Client: My target is a bacterial RelE/StbE family addiction module toxin: MGWNKDTDFKVIFTEKAEKQAQQILDYIAYELENMQAALSVEQDMKDTAARLSYMAGSLKLCDDADLRALGYRTIHFRRHRYFMLYEVIDDCAYVLGIYHALQDYENILR

The starting binder is a nanobody (VHH): EVQLVESGGGVVQPGGSLRLSCAASGFSISPYRLYWYRQAAGIERELIASISKYGLTDYVDSVKGRFTISRDNSENTMYLQMNSLRAEDTGLYYCAATKRSFGRDEGRMDYWGQGTLVTVSS

Predicted structure:
Amino acid sequence: MGWNKDTDFKVIFTEKAEKQAQQILDYIAYELENMQAALSVEQDMKDTAARLSYMAGSLKLCDDADLRALGYRTIHFRRHRYFMLYEVIDDCAYVLGIYHALQDYENILR
Amino acid sequence: EVQLVESGGGVVQPGGSLRLSCAASGFSISPYRLYWYRQAAGIERELIASISKYGLTDYVDSVKGRFTISRDNSENTMYLQMNSLRAEDTGLYYCAATKRSFGRDEGRMDYWGQGTLVTVSS
Repeated sequence: MGWNKDTDFKVIFTEKAEKQAQQILDYIAYELENMQAALSVEQDMKDTAARLSYMAGSLKLCDDADLRALGYRTIHFRRHRYFMLYEVIDDCAYVLGIYHALQDYENILR
Repeated sequence: EVQLVESGGGVVQPGGSLRLSCAASGFSISPYRLYWYRQAAGIERELIASISKYGLTDYVDSVKGRFTISRDNSENTMYLQMNSLRAEDTGLYYCAATKRSFGRDEGRMDYWGQGTLVTVSS
């Protein structure tokens, strides 16, 4: 898959989201000793960020009322049970965190 | 002294092959995402390939299928195998490294090499 420099949104990962990505991937790669799964999840993160660069403004706001009021949205990975929590400000999509679908992220954020 | 040093550039005929190396000194490449860029005369530098610390590779469409990026953390070196070279592949080839995990990091590199010249001509 080639690089794309002309997108609708600039995708920016916050420091927290960067650390979460590394923690997820390092855990799979080194603690679970499953490099192939780590590569698969890494590819899905990259593909999800690419989809976000085109569709950040069209995805639904969070179901949780407090997060919806803050303008937060989610985009789910296609192959693994993770999602990105993000917000749109101007032409940027800021990825605020990366969570497993079974995490109670709404209570963590409160 | 911390540096990245490219080698392996040279003159080659169209259809030929070259293997570039990018050796790091003064730091370990293991936690870094690594990149190859190239710059032809009069054109801005373009990213052509990357490899994550886990080994996930990516390529610009113009080199996909012809170039292979790889890394050997034990030798502290990254490589670019270039096959089926074309005249438009001529340029200075640079390696770069960053610790950031995500995004296209278009100017935020921790380290850059000095470049090695690749010339593809008859």

Where do they meet?

Consultant: Mostly on a helical face of the toxin. Structures and binding effects alike come from computed models of the complex, not from measurement. Numbering is sequential along each chain rather than by an antibody scheme.

The site mixes charged and hydrophobic residues. Binder R33, K53, D58 and R100 form salt bridges with target E42, D26, K46 and E18, respectively. Binder Y54 lies against the surface around target L25, A29 and Y30, while binder F102 meets target F13, A21 and M45. Binder L47, D58 and R104 touch W3 in a target loop.

Client: What does S52N+Y54K do in CDR2?

Consultant: It scores far below the start, which is our reference until a variant beats it. Binder S52 hydrogen-bonds to target E42, and Y54 combines its packing with a hydrogen bond to target D26. The variant cannot be placed reliably, so its contacts are unknown, and this pair cannot tell us which mutation is responsible.

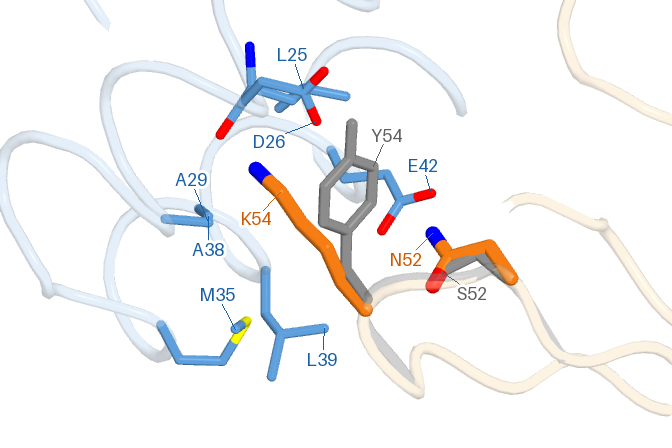
S52N+Y54K is laid onto the reference pose near target D26 and E42, with old side chains gray, new ones orange and target residues blue. In every panel, a dashed line is a polar contact in that particular model; the text follows the consensus of the predictions, so the two can differ.

Client: And Y54E+R104H, spanning CDR2 and CDR3?

Consultant: Predicted affinity decreases sharply, again with no dependable binding mode. Glutamate would put a negative charge near target D26 and E42 in place of an aromatic ring. The change to binder R104, which rests on target W3, may also contribute.

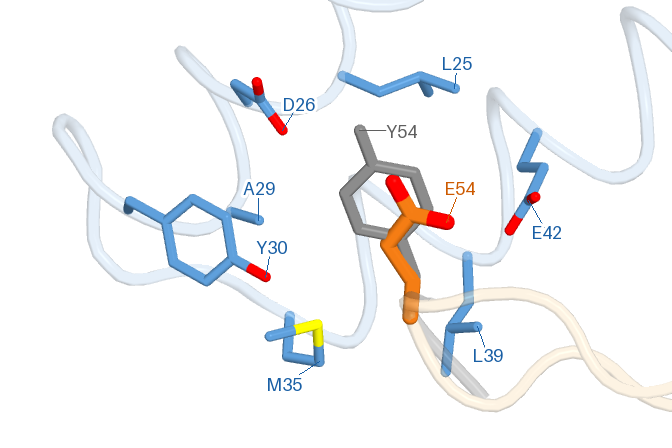
Y54E is overlaid on the reference pose beside target D26, Y30 and E42.

Client: What about Y54A alone?

Consultant: It is a far poorer predicted binder, and its placement is uncertain. Alanine removes the ring and hydroxyl without adding charge, which suggests that the interface depends on the tyrosine's packing, its bond to target D26, or both.

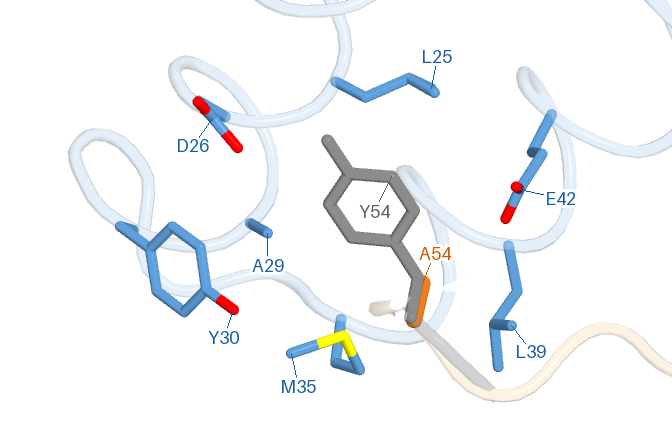
Y54A is shown with target L25, D26, A29 and Y30.

Client: How does D58Q+F102M compare?

Consultant: It scores about level with the reference, which stays. In CDR2, Q58 keeps contact with target W3 but loses the salt bridge to K46. In CDR3, M102 still meets target F13 and M45, trades A21 for K46, and retains its backbone hydrogen bond to E18. Methionine seems a workable hydrophobic substitute, at least in this pair.

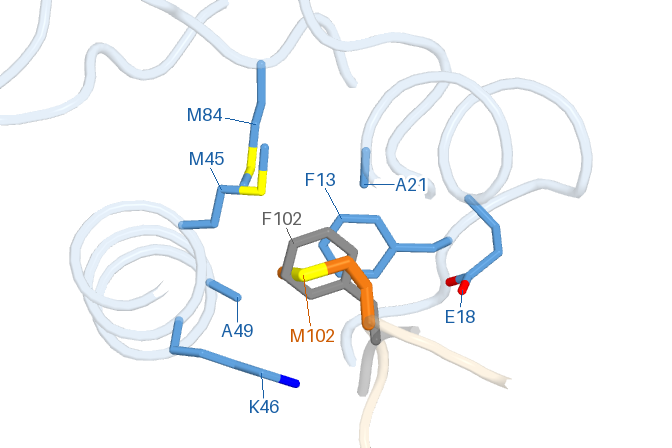
F102M appears among target F13, A21, M45 and K46.

Client: What happens with S101K in CDR3?

Consultant: It is expected to hurt. The serine's backbone hydrogen-bonds to target E18, whereas lysine finds no lasting contact, and binder R104 loses target W3. Nearby acidic residues apparently do not guarantee a partner for an added positive charge.

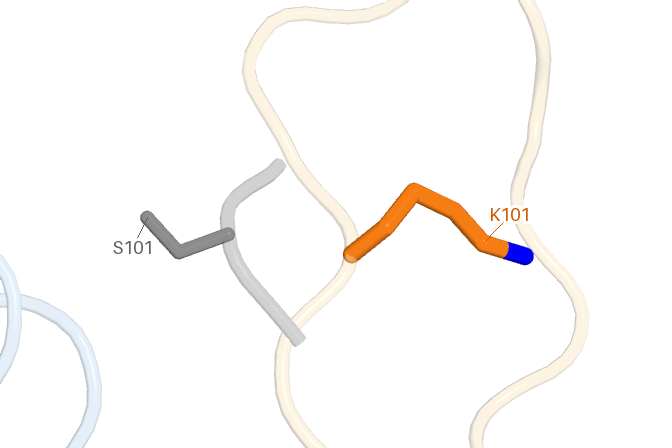
S101K is shown with the old binder laid onto the new pose and no target residue close enough to draw.

Client: And R33F in CDR1?

Consultant: Predicted affinity increases, making this the new reference. The arginine's salt bridge to target E42 gives way to a ring lying against target Q22. Binder K53 gains a hydrogen bond to that glutamine, and binder R108 a salt bridge to target E18, although the backbones of S101 and F102 lose their bonds to E18. The new packing and surrounding adjustments seem to outweigh those losses.

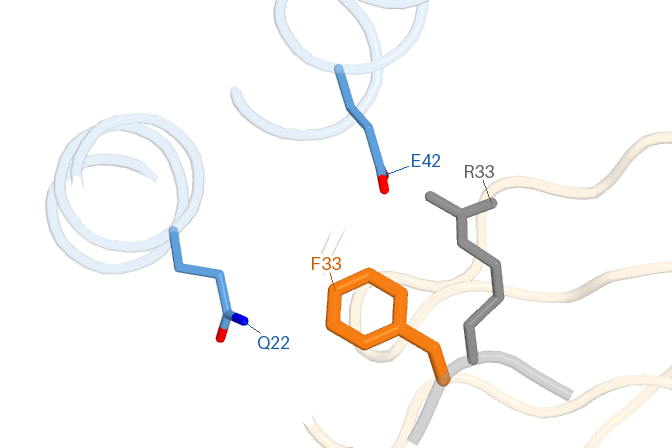
R33F is drawn with target Q22 and E42.

Client: With F33 in place, what does K53R+S101L do?

Consultant: It is a better predicted binder, and both mutations carry forward. In CDR2, R53 keeps the lysine's bonds to target Q22 and D26. L101 touches target Q22 as serine does, but also reaches E42, and its backbone bonds to E18. Binder Y54 and R100 gain hydrogen bonds to the target backbone, while D58 loses its salt bridge. Leucine plausibly suits the nonpolar stems of those polar target side chains, though neither mutation is tested alone.

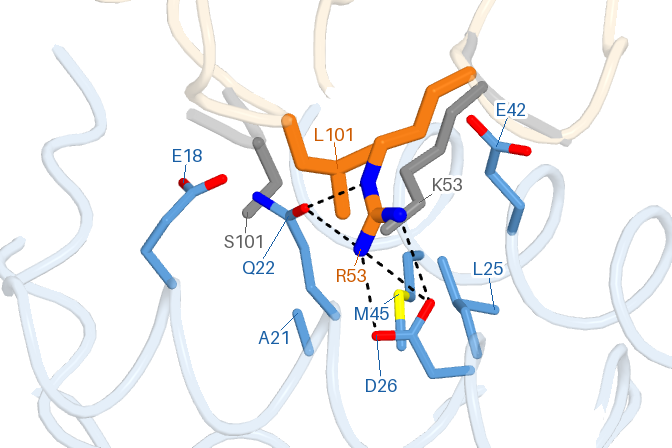
K53R+S101L is shown near target E18, Q22, D26 and E42.

Client: How about R100L+G103P, both in CDR3?

Consultant: The pair is predicted to improve binding and joins the reference. L100 still lies against target E18, giving up the arginine's hydrogen bond to the backbone of target F13. P103 reaches target W3, where glycine has no stable contact. Binder Y35 also meets W3, and binder L47 and D58 meet target M1. Proline may add surface and stiffen the loop, but the credit belongs to the pair.

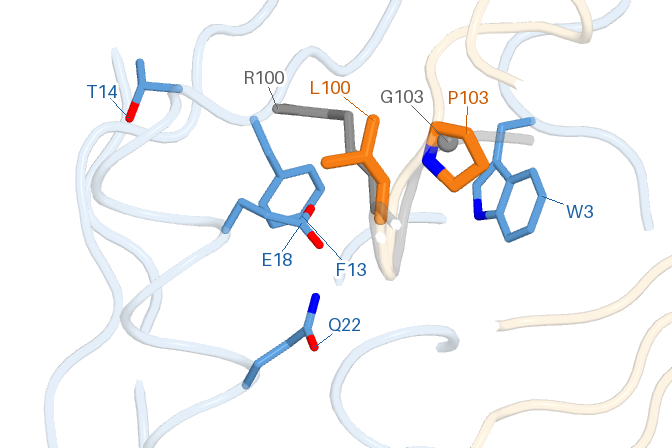
R100L+G103P appears with target W3, F13 and E18.

Client: What does Y54W change?

Consultant: Predicted affinity is essentially unchanged, so tyrosine stays. Tryptophan preserves the hydrogen bond to target D26 and the contacts with L25 and Y30, losing A29 while lying against Q22 and E42. A large aromatic with a hydrogen-bond donor appears able to do the same job.

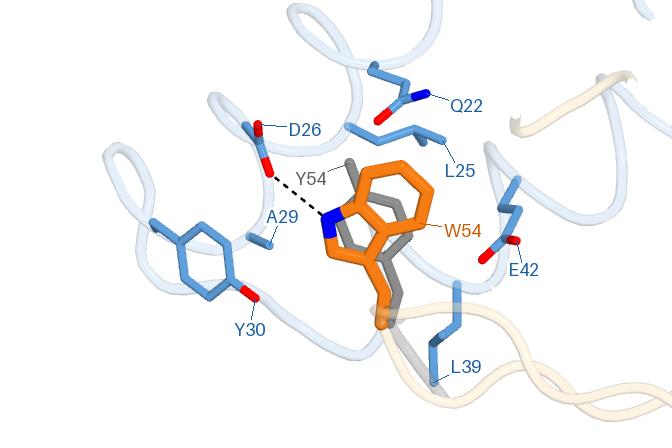
Y54W is drawn beside target Q22, L25, D26 and Y30.

Client: And L101H+P103I?

Consultant: It scores far below the reference. H101 keeps the backbone bond to target E18 but no longer rests against Q22 or E42, and I103 fails to hold the proline's contact with target W3. Binder F33 and Y35 lose their packing too. A restored salt bridge from binder D58 to target K46 evidently does not compensate.

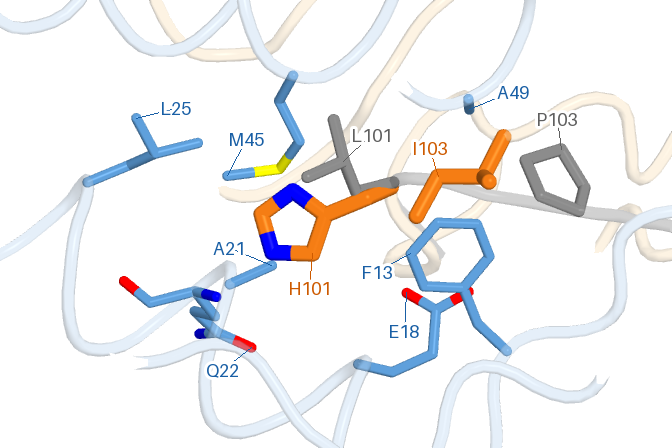
L101H+P103I is shown among target F13, E18, Q22 and M45.

Client: What about exchanging aromatics, with Y54H+F102W?

Consultant: That is expected to hurt badly. H54 still hydrogen-bonds to target D26, but loses A29 and the bond to the Q22 backbone. W102 keeps the hydrophobic contacts and adds target A21, yet loses its backbone bond to E18, while neighboring binder L101 loses its packing. The first ring may be too small or the second too large; this variant cannot separate them.

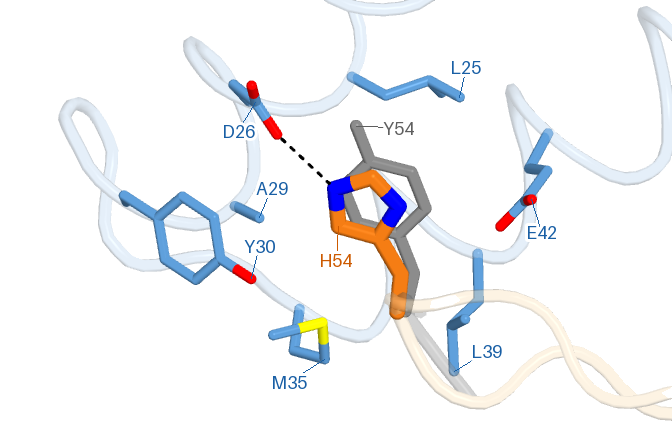
Y54H appears near target L25, D26, Y30 and M35.

Client: How does F102Q fare?

Consultant: Predicted affinity decreases steeply. Glutamine leaves target F13, M45 and K46 and touches W3 instead, and the nanobody shifts, costing binder F33 and Y54 contacts. Given the level result for the methionine-containing variant, this patch seems to need a hydrophobic side chain more than a ring as such.

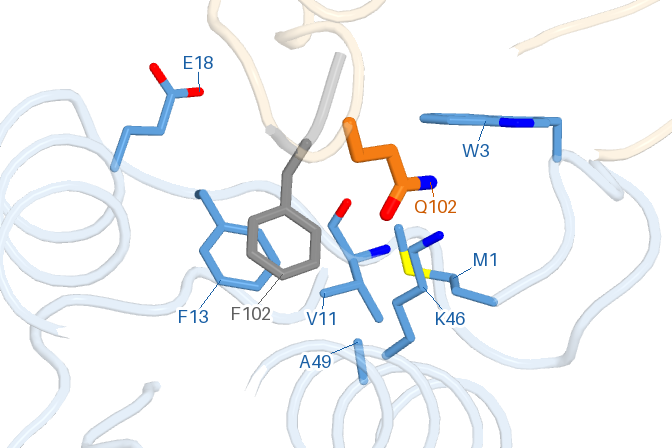
F102Q is drawn with target W3, F13, E18 and K46.

Client: And S50F in CDR2?

Consultant: It is neither a better nor a poorer predicted binder, so the reference stands. Serine only grazes target M1, while phenylalanine lies against both M1 and K46. Binder Y37 gains a hydrogen bond to target W3, but binder V60 loses M1. The contacts do not explain why the gains bring no net benefit.

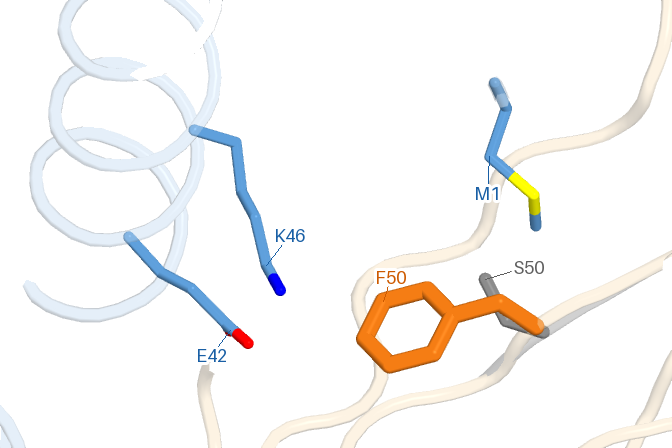
S50F is shown with target M1, E42 and K46.

Client: What does Y59F+L101Y do?

Consultant: It is predicted to impair binding severely. In CDR2, position 59 loses only a glancing contact with target M1. Y101 reaches target A21 and L25 and hydrogen-bonds to E42, but binder F33 and R53 lose their interactions with target Q22, and binder Y35 loses W3. The bulkier ring may make its contacts at its neighbors' expense.

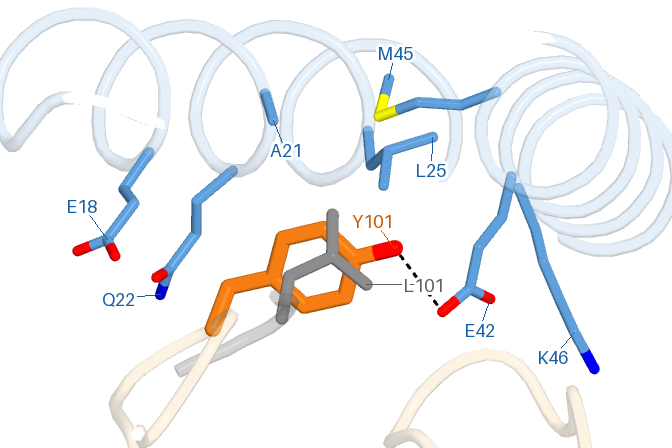
L101Y appears among target A21, Q22, L25 and E42.

Client: What about Y35V+Y54A, across CDR1 and CDR2?

Consultant: This is a far poorer predicted binder, with no trustworthy arrangement of the complex. It removes both the ring on target W3 and the ring on target L25, A29 and Y30. Y54A alone is very damaging in the starting design, so it could account for this, leaving the cost of Y35V unknown.

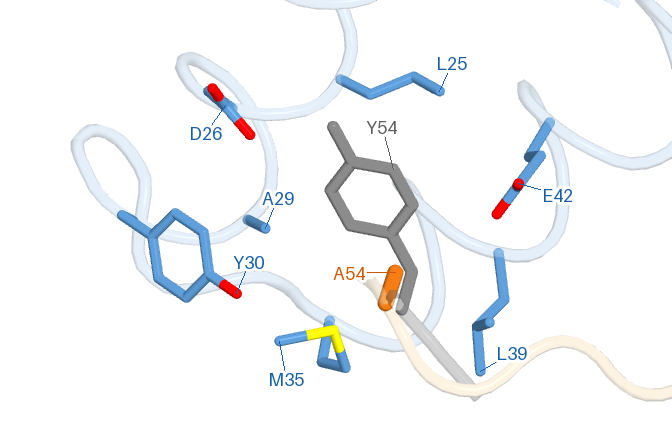
Y54A is drawn beside target L25, D26, A29 and Y30.

Client: And R104A in CDR3?

Consultant: It scores about the same as the reference and is not kept. The arginine's contact with target I12 gives way to a hydrogen bond from the alanine's backbone to target N4, and binder D105 gains a salt bridge to target K10. The long side chain appears dispensable, perhaps because these interactions replace it.

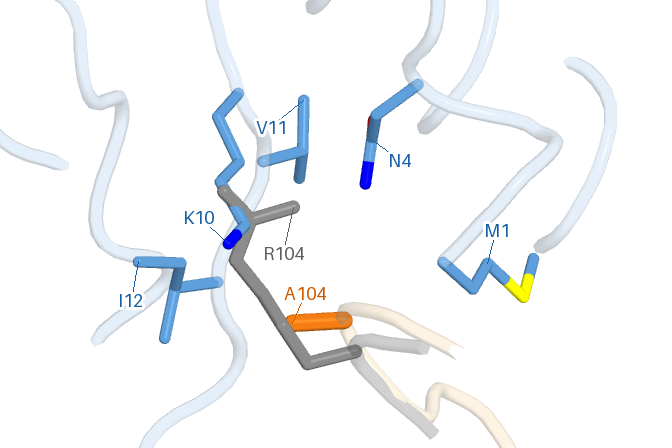
R104A is shown near target N4, K10 and I12.

Client: How does L101Y do by itself?

Consultant: Predicted affinity decreases greatly, so the drop does not require Y59F. Tyrosine again reaches target A21 and L25 and bonds to E42. Again, binder F33 and Y35 lose their packing, and R53 its hydrogen bond to target Q22. This supports the inference that the ring disturbs the surrounding fit.

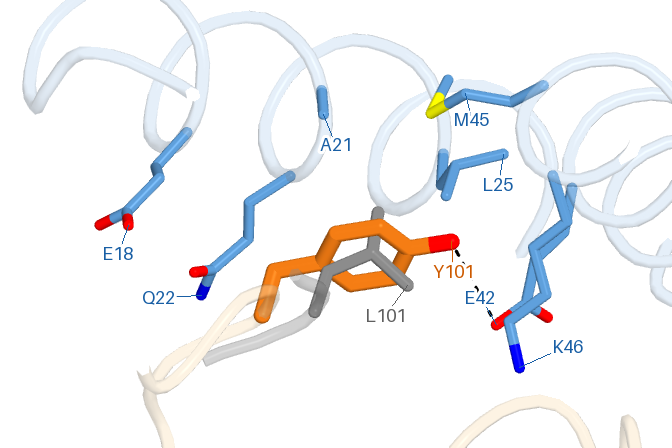
L101Y is drawn with target A21, Q22, L25 and E42.

Client: And Y54K+G55I in CDR2?

Consultant: It scores far below the reference, and no reliable complex emerges. Lysine could in principle pair with target D26, but lacks the tyrosine's flat surface. Binder G55 only brushes target L39, and isoleucine there might crowd the site or strain the loop, though its effect is not isolated.

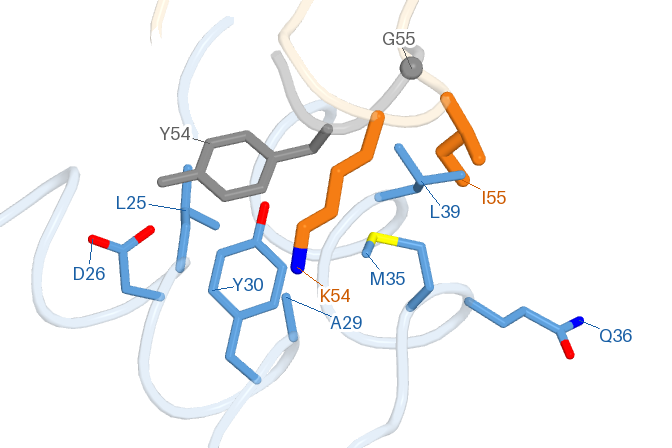
Y54K+G55I is laid onto the reference pose near target D26, Y30 and L39.

Client: Which design ranks highest overall?

Consultant: The one carrying R33F+K53R+R100L+S101L+G103P, a far better predicted binder than the start, with a confidently modelled interface. Its sequence is: EVQLVESGGGVVQPGGSLRLSCAASGFSISPYFLYWYRQAAGIERELIASISRYGLTDYVDSVKGRFTISRDNSENTMYLQMNSLRAEDTGLYYCAATKLLFPRDEGRMDYWGQGTLVTVSS

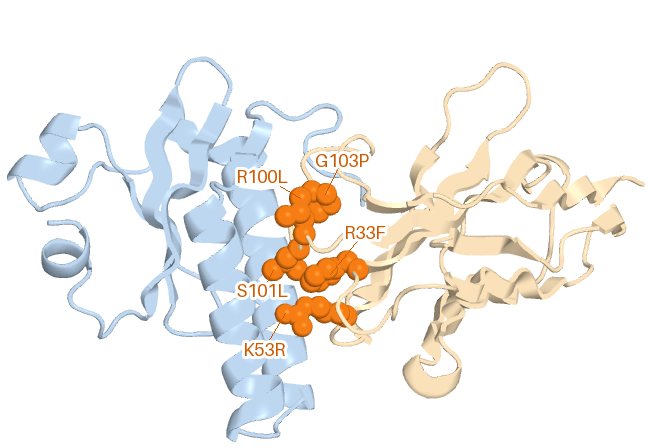
The whole final complex shows the target in pale blue and the binder in pale orange, with side chains that differ from the start as orange spheres.

Client: So what does this target want from a binder?

Consultant: The predictions favor two anchors. Binder position 54 needs a large aromatic that covers target L25 and Y30 and hydrogen-bonds to D26, either tyrosine or tryptophan. Position 102 needs a hydrophobic side chain against target F13 and M45: phenylalanine, or apparently methionine.

Around them, the predictions favor phenylalanine at 33 and leucine at 101 against target Q22, arginine at 53 pairing with target D26, leucine at 100 on target E18, and proline at 103 on target W3. Of these, only F33 shows its benefit alone. Binder S52 and L56 retain their contacts with target E42, while positions 50 and 104 tolerate the substitutions tried.

Avoid small or charged residues at 54, glutamine at 102, and lysine or tyrosine at 101, with histidine there also suspect. Although the site is rich in charge, predicted binding seems to depend more on well-fitted packing than on added salt bridges or sheer bulk.